# Side-chain chemistry of a minibinder against a Mycobacteriales acyl carrier protein

The site considered here, on an acyl carrier protein from Mycobacteriales, poses a problem of mixed chemistry. A helix displays valine, alanine and isoleucine side chains amid aspartates and glutamates, so a binder must cover a nonpolar patch bordered by charges that are costly to strip of water. Nothing was tested at the bench: all structures and effects on binding are a model's predictions.

Target sequence: MSDHISDALNSILEEDLDLSLADVTRSSLLIEDLGVDSVAFAIGVVAIEERLGVKLTEREMSQAASVGDLEDLIRSKVGS

Starting 83-residue minibinder: SAREEIERLIRIFEIIGEEPPEMSEEEIDEFFERLDKLISDEEVKEYLKELRKEFKRLVREGLPPEEIIERMLDYLREMKEQQ

Predicted starting complex, target first:
Amino acid sequence: MSDHISDALNSILEEDLDLSLADVTRSSLLIEDLGVDSVAFAIGVVAIEERLGVKLTEREMSQAASVGDLEDLIRSKVGS
Amino acid sequence: SAREEIERLIRIFEIIGEEPPEMSEEEIDEFFERLDKLISDEEVKEYLKELRKEFKRLVREGLPPEEIIERMLDYLREMKEQQ
């Protein structure tokens, strides 16, 4: 179990992207539920690289529809 | 360090530059307020204030978004070299 990835992602969403996580679940949609725009995506990509050492392309980031999808993508890149 | 923070800004602008959004002046202000929260170095924060003014000036001049982002990257790369 890798709870530090979930904690780091939540920190990025809340601190770097200034999002409220009060009712956020894995199924919460980044755009429709959380209001993440293209600027927020760019900030998020850089924060993920800095905090988690995972380099995501903009295509990969944009294909993640939900918080859970994004977390899963990050975990797949950390892997080992 | 100031160099590391400028590098972070460069990476953010590079990503935005792949599909640059059109921004109103209010959206520009919100964008730069978000960037300010990511920066701790006071000299870099002051430079961000100058970049915000220049961004707005270029929008008012009617430059396309991709050219504005390229100008911002040029300015940031120059500041990085001064560190």

Initially, Ile12, Ile15 and Ile16 on the binder's first helix cover target Ala42, Ile43, Val45 and Val46, while binder Arg8 pairs with target Glu50. The second helix contributes Phe31, Arg34, Lys37 and Leu38. Each variant is made from, and compared with, the best design so far, called the reference. Replacements carry forward only when a variant becomes the reference.

## p.Ile15Leu/p.Pro21His

The p.Ile15Leu/p.Pro21His variant is predicted to weaken binding. Leucine meets target Ala42 and Val45 as isoleucine does, and histidine in the binder's loop only grazes target Ser38 and Val39. Altered branching or the loss of proline's rigidity could be responsible, but the contacts do not settle the matter.

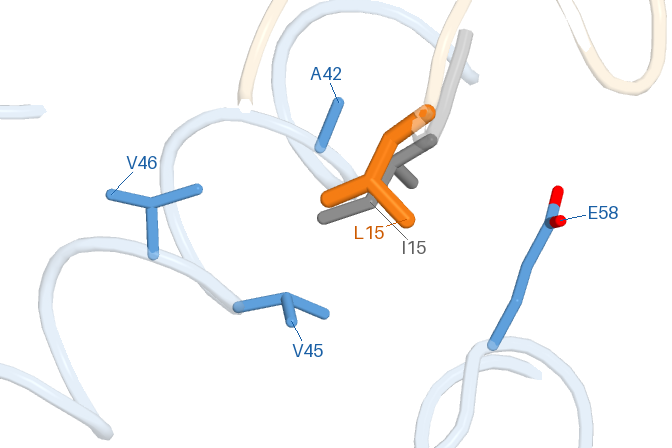
The p.Ile15Leu replacement, with the old side chain gray, the new one orange, and target Ala42, Val45, Val46 and Glu58 blue. Dashes in these pictures mark polar contacts in a single prediction; a bond that most other predictions lack is treated as absent in the text.

## p.Ile12Met/p.Ile15His

With p.Ile12Met/p.Ile15His, the modelled interaction gets weaker. Both first-helix positions keep their target partners: Ile43 and Val46 for residue 12, Ala42 and Val45 for residue 15. A flexible methionine or a polar imidazole may suit this aliphatic surface less well than isoleucine.

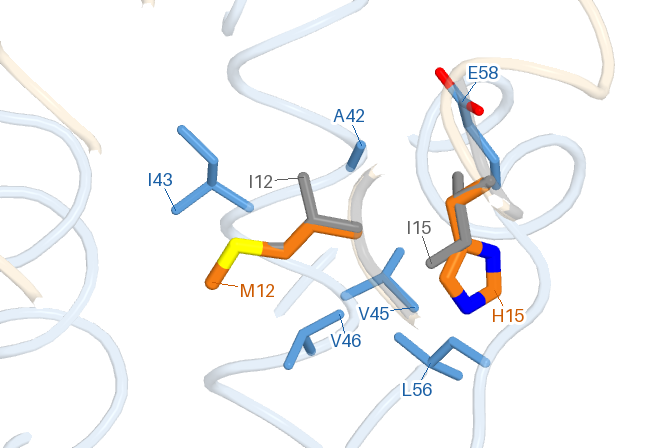
The p.Ile12Met/p.Ile15His pair beside target Ala42, Ile43, Val45 and Val46.

## p.Ile15Val/p.Glu33Arg

Together, p.Ile15Val/p.Glu33Arg are predicted to strengthen binding, and this variant becomes the reference. The smaller valine still covers target Ala42 and Val45. Position 33, on the second helix, has no lasting contact before or after, although reversing its charge may favor an acidic partner. Binder Ile16 and Met23 now reach target Val39, and binder Arg34 trades its salt bridge to target Asp37 for a hydrogen bond to the backbone of target Leu17. Neither replacement can be credited alone.

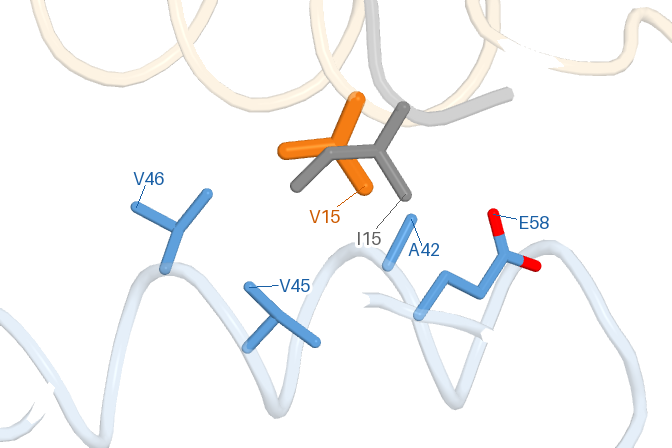
The p.Ile15Val replacement beside target Ala42, Val45 and Val46.

## p.Arg8His/p.Arg34Met

Predicted binding weakens with p.Arg8His/p.Arg34Met. In the reference, binder Arg8 forms salt bridges with target Asp16 and Glu50; histidine offers only a hydrogen bond to the latter. Binder Met34 lies against target Leu17, Ala40 and Ile43 but cannot supply arginine's hydrogen bond to the backbone. The added nonpolar contact apparently fails to repay the loss of two cationic groups.

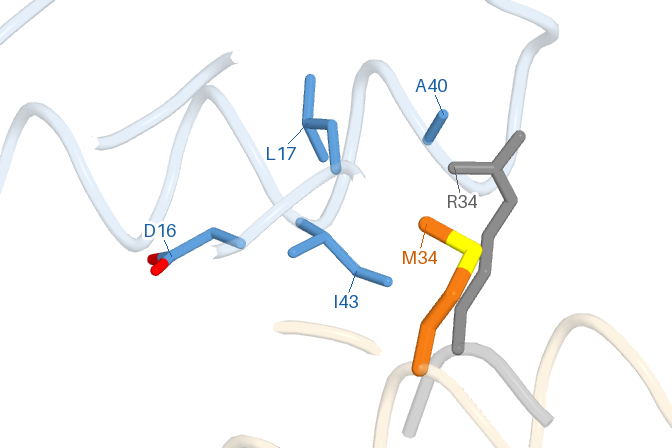
The p.Arg34Met replacement among target Asp16, Leu17, Ala40 and Ile43.

## p.Ile16Val/p.Leu38Glu

The p.Ile16Val/p.Leu38Glu variant leaves the modelled interaction essentially unchanged, and the reference stands. Shortened binder residue 16 keeps target Val39 but loses Ala42. Binder Glu38 touches target Ile43 and brings a like charge beside target Asp16. A new salt bridge from binder Arg33 to target Asp18 may offset that repulsion.

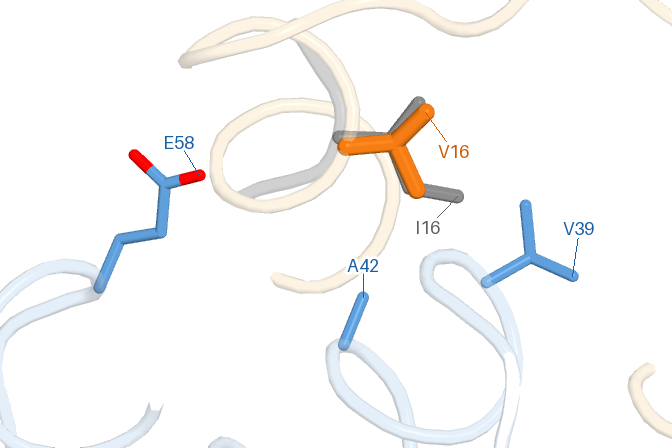
The p.Ile16Val replacement with target Val39, Ala42 and Glu58.

## p.Val15Ile/p.Tyr47His

No appreciable change in binding is predicted for p.Val15Ile/p.Tyr47His. The restored isoleucine covers target Ala42 and Val45 just as valine does, and position 47, on the third helix, has no stable partner. Both β-branched residues thus seem acceptable at position 15, which cautions against attributing the earlier gain to valine alone.

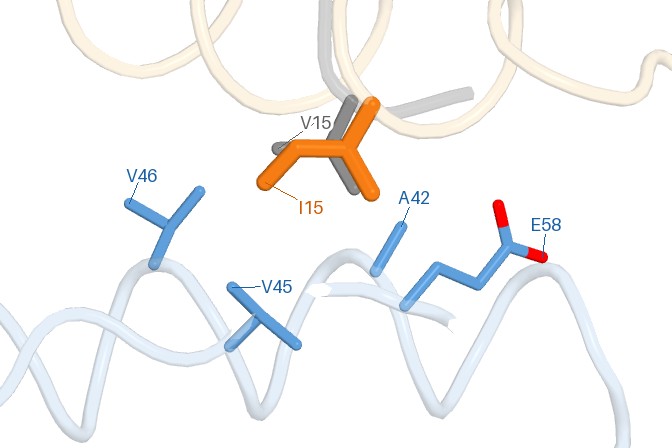
The p.Val15Ile replacement facing target Ala42 and Val45.

## p.Ile16Val/p.Leu38Tyr

The modelled interaction gets weaker with p.Ile16Val/p.Leu38Tyr. Tyrosine adds target Ile43 to leucine's contact with target Asp16, but binder Ile12 loses Ile43, binder Arg8 loses its bridge to Asp16, and binder Val16 makes only glancing contact. Since the same valine is tolerated alongside Glu38, the aromatic ring is the likelier cause, perhaps by crowding the first helix.

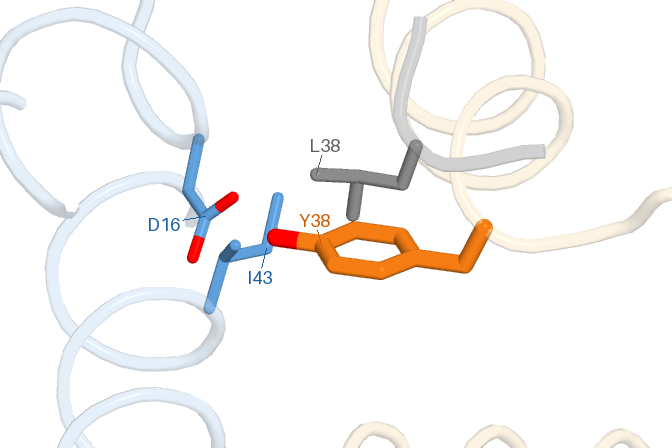
The p.Leu38Tyr replacement beside target Asp16 and Ile43.

## p.Arg11Leu/p.Val15Trp

The p.Arg11Leu/p.Val15Trp variant is predicted to weaken binding greatly. Binder Arg11, on the first helix, rests on target Val46 and pairs with Glu50, whereas leucine holds neither. Tryptophan spreads beyond valine's footprint to target Phe41, Thr57, Glu58 and Met61, yet binder Arg8, Ile12 and Glu19 lose target Asp16, Ile43 and Arg59, respectively. A large side chain can evidently touch more of the target while the interface as a whole deteriorates, although the missing arginine may share the blame.

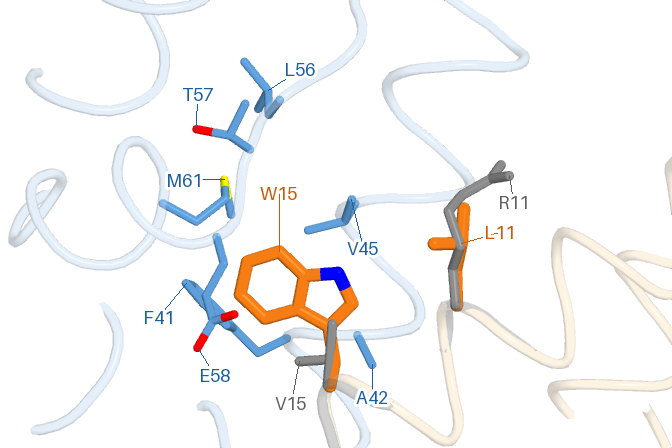
The p.Arg11Leu/p.Val15Trp pair, with the old binder superposed on the new pose, near target Phe41, Ala42, Val45, Glu58 and Met61.

## p.Arg34Trp/p.Leu38Arg

With p.Arg34Trp/p.Leu38Arg, the modelled interaction becomes much weaker. Tryptophan hydrogen-bonds to target Asp16 in place of Leu17 and extends to Val46, while binder Arg38 turns leucine's contact with that aspartate into a salt bridge. The binder shifts, however, and its Arg8, Arg11 and Ile12 lose target Asp16, Glu50 and Ile43, respectively. The second helix seems to gain its contacts at the expense of the first.

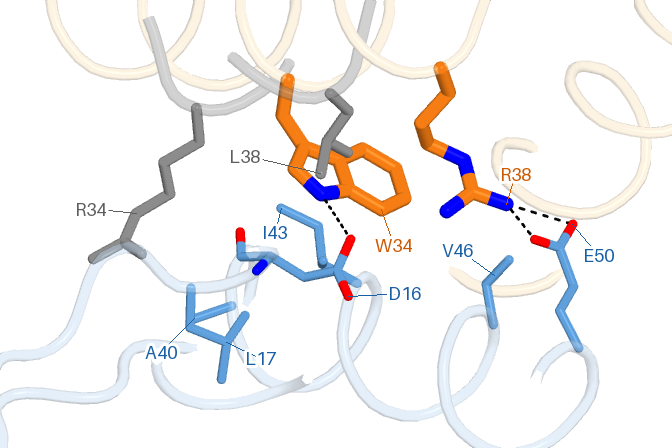
The p.Arg34Trp/p.Leu38Arg pair among target Asp16, Leu17, Ile43 and Val46.

## p.Phe31Met/p.Lys49Arg

Binding is predicted to strengthen with p.Phe31Met/p.Lys49Arg, which becomes the reference. Methionine takes over phenylalanine's contact with target Val39, and position 49, on the third helix, remains without a steady partner. Binder Leu38 gains target Ile43, while binder Ile16 and Met23 leave Val39. A flexible side chain may let the second helix settle more comfortably, but its effect cannot be separated from that of Arg49.

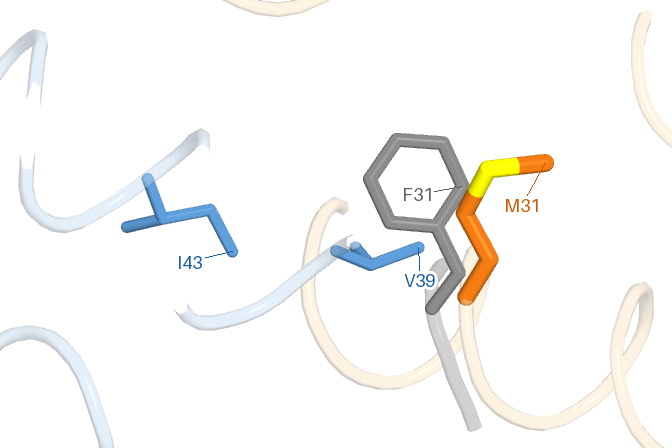
The p.Phe31Met replacement beside target Val39 and Ile43.

## p.Ile12Asp/p.Glu19Asp

Introducing p.Ile12Asp/p.Glu19Asp weakens the modelled interaction. Binder Asp12 scarcely reaches target Ile43 and Val46, which isoleucine covers, and the shorter loop residue Asp19 loses the salt bridge to target Arg59. Placing a carboxylate over the nonpolar patch is plausibly the larger penalty, since those side chains offer it no hydrogen bonds.

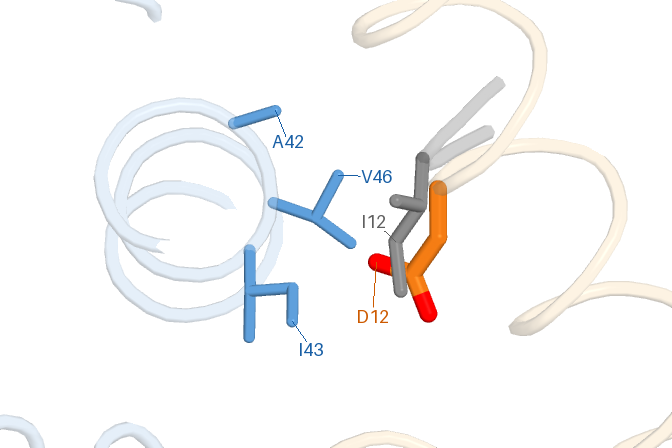
The p.Ile12Asp replacement facing target Ala42, Ile43 and Val46.

## p.Arg8Met/p.Glu18Ile

The p.Arg8Met/p.Glu18Ile variant is predicted to weaken binding. Methionine forfeits the salt bridges to target Asp16 and Glu50. At the other end of the first helix, isoleucine cannot reproduce glutamate's hydrogen bond to the backbone of target Glu58. Both new side chains merely brush the target, so little seems to compensate for the lost polar bonds.

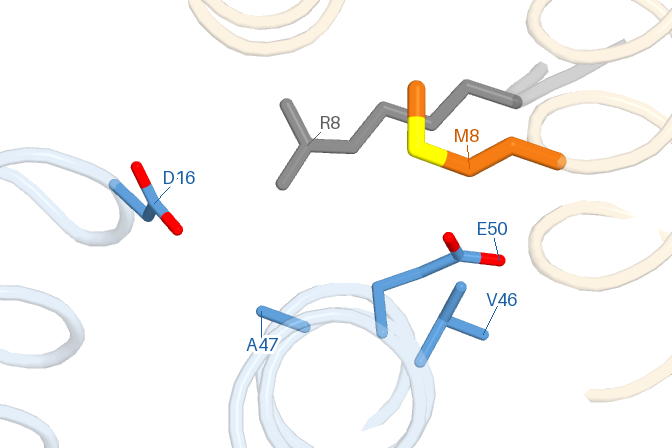
The p.Arg8Met replacement with target Asp16, Val46 and Glu50.

## p.Ile16Val/p.Gly17Ala

For p.Ile16Val/p.Gly17Ala, predicted binding stays about level. Valine loosens the contact with target Ala42, and neighboring binder residue 17 has no persistent contact as either glycine or alanine. Close packing at binder position 16 therefore appears dispensable.

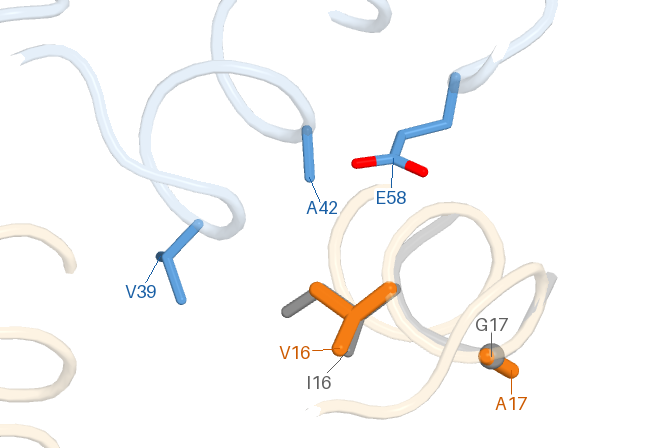
The p.Ile16Val/p.Gly17Ala pair near target Val39, Ala42 and Glu58.

## p.Glu19Asn/p.Glu81Arg

The modelled interaction holds steady with p.Glu19Asn/p.Glu81Arg. Asparagine gives up the salt bridge to target Arg59 and only skims Glu58, while position 81, on the fourth helix, engages nothing on the target. The loop's ion pair seems to contribute little, perhaps because water competes for both charges.

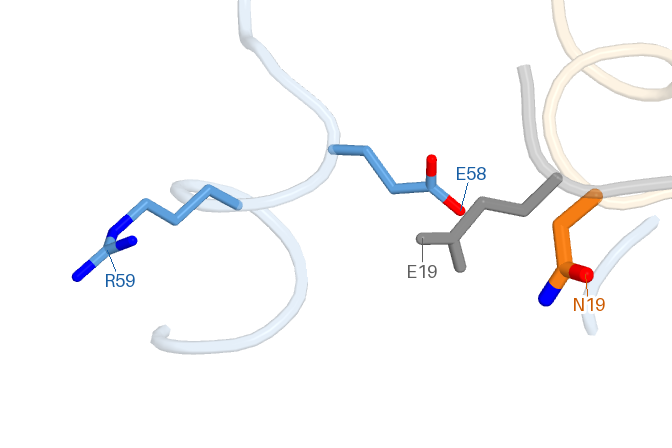
The p.Glu19Asn replacement beside target Glu58 and Arg59.

## p.Arg8Lys/p.Val15Met

Weaker binding is predicted for p.Arg8Lys/p.Val15Met. Lysine preserves the bridge to target Glu50 but not that to Asp16, suggesting that one ammonium group cannot span the acids as arginine's broad guanidinium does. Methionine keeps target Ala42 and Val45 but loses Glu58, and binder Arg11 moves from target Val46 and Glu50 to Glu49. Either replacement could account for the decline.

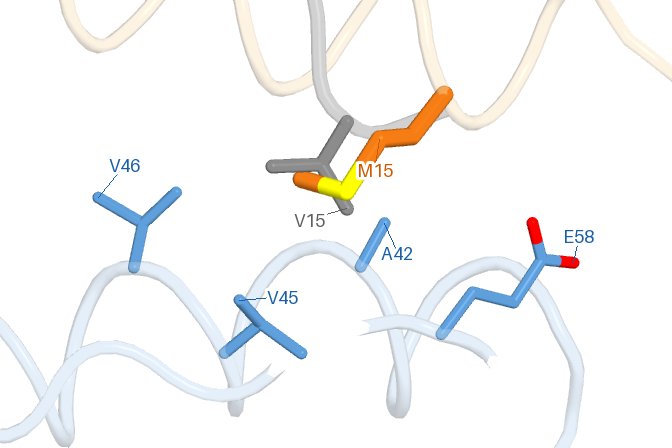
The p.Val15Met replacement facing target Ala42, Val45, Val46 and Glu58.

## p.Glu18Ile/p.Glu19Asp

Combining p.Glu18Ile/p.Glu19Asp makes little difference to predicted binding. The hydrogen bond to the backbone of target Glu58 and the bridge to target Arg59 both disappear, and binder Asp19 approaches the like charge of Glu58. This tolerance suggests that Asp12 and Met8 are the damaging binder residues in the earlier variants that share these replacements.

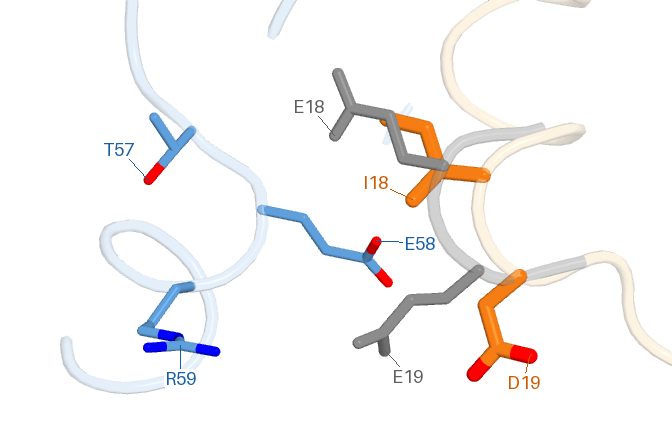
The p.Glu18Ile/p.Glu19Asp pair beside target Thr57, Glu58 and Arg59.

## p.Ile16Val/p.Ile39Val

The p.Ile16Val/p.Ile39Val variant is predicted to bind about as well as the reference. Binder residue 16 again draws back from target Ala42, and binder loop residue 39 has no regular target contact in either form. Trimming one carbon at each site apparently costs little.

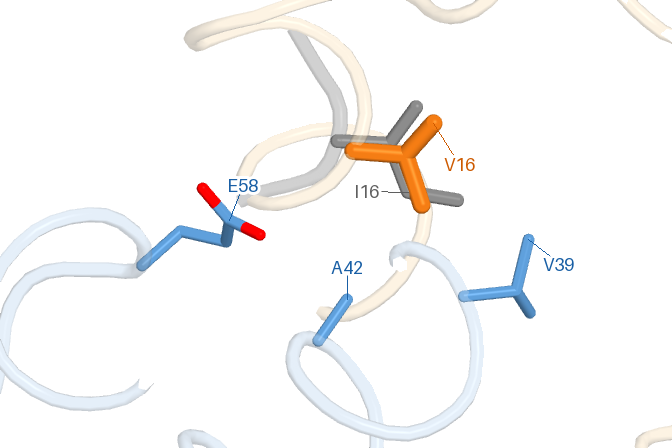
The p.Ile16Val replacement near target Val39, Ala42 and Glu58.

## p.Arg8Met/p.Glu42Arg

With p.Arg8Met/p.Glu42Arg, the modelled interaction gets weaker. Methionine again loses the bridges to target Asp16 and Glu50, and position 42, on the third helix, has no stable contact before or after. The binder's net charge becomes more positive overall, so the placement of a cation seems to matter more than the total.

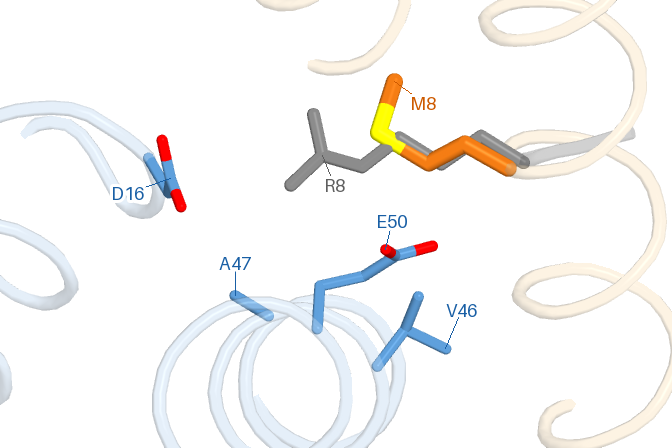
The p.Arg8Met replacement among target Asp16, Val46, Ala47 and Glu50.

## p.Pro21Asp/p.Leu38Lys

The p.Pro21Asp/p.Leu38Lys variant is predicted to weaken binding sharply. Lysine forms a salt bridge with target Asp16 but gives up Ile43, while binder Arg8 loses Asp16 and binder Arg34 loses its bond to target Leu17. As with Arg38, a cation here may compete with Arg8 for the same carboxylate. Aspartate also removes proline's faint contact with target Ser38 and may loosen the loop, so the cause is not isolated.

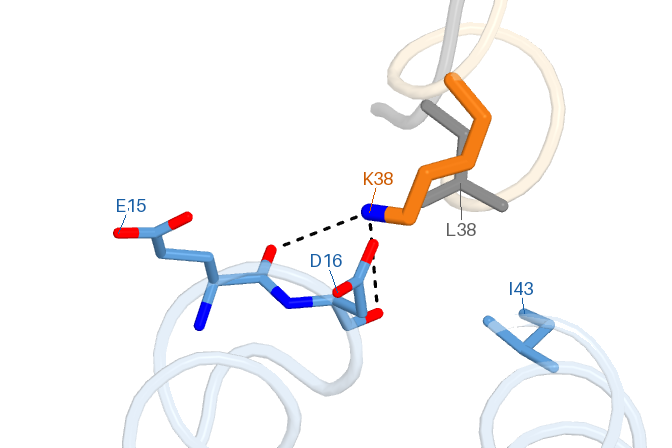
The p.Leu38Lys replacement beside target Glu15, Asp16 and Ile43.

## The resulting design and what the target favors

The best design carries p.Ile15Val/p.Phe31Met/p.Glu33Arg/p.Lys49Arg. Its modelled interaction is much stronger than that of the starting binder, and its interface is predicted with confidence.

Final sequence: SAREEIERLIRIFEVIGEEPPEMSEEEIDEMFRRLDKLISDEEVKEYLRELRKEFKRLVREGLPPEEIIERMLDYLREMKEQQ

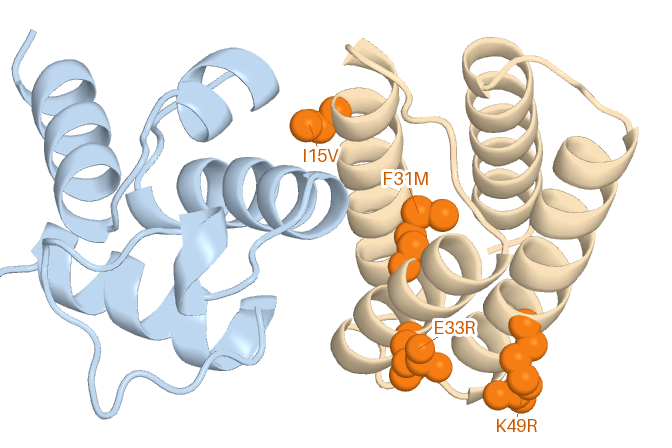
The final complex, with the target pale blue, the binder pale orange and the side chains that differ from the start as orange spheres.

The predictions favor compact aliphatic side chains over the target's nonpolar helix: isoleucine at binder position 12 against target Ile43 and Val46, and valine or isoleucine at position 15 against target Ala42 and Val45. Binder Met31 and Leu38 extend this cover across target Val39 and Ile43. Around it they favor well-placed arginines, with binder Arg8 spanning target Asp16 and Glu50, binder Arg11 sharing Glu50, and binder Arg34 engaging target Asp37 and the Leu17 backbone. Binder Lys37 pairs with target Asp18 but is never varied, while binder positions 16, 18 and 19 tolerate some change.

The predictions disfavor replacing those arginines, placing a carboxylate at position 12, using longer or aromatic side chains at 15, and putting tyrosine or a cation at 38. Because every variant contains two replacements, these preferences remain inferences. Across them, new contacts tend not to improve predicted binding when they come at the cost of those held by binder Arg8, Arg11 and Ile12.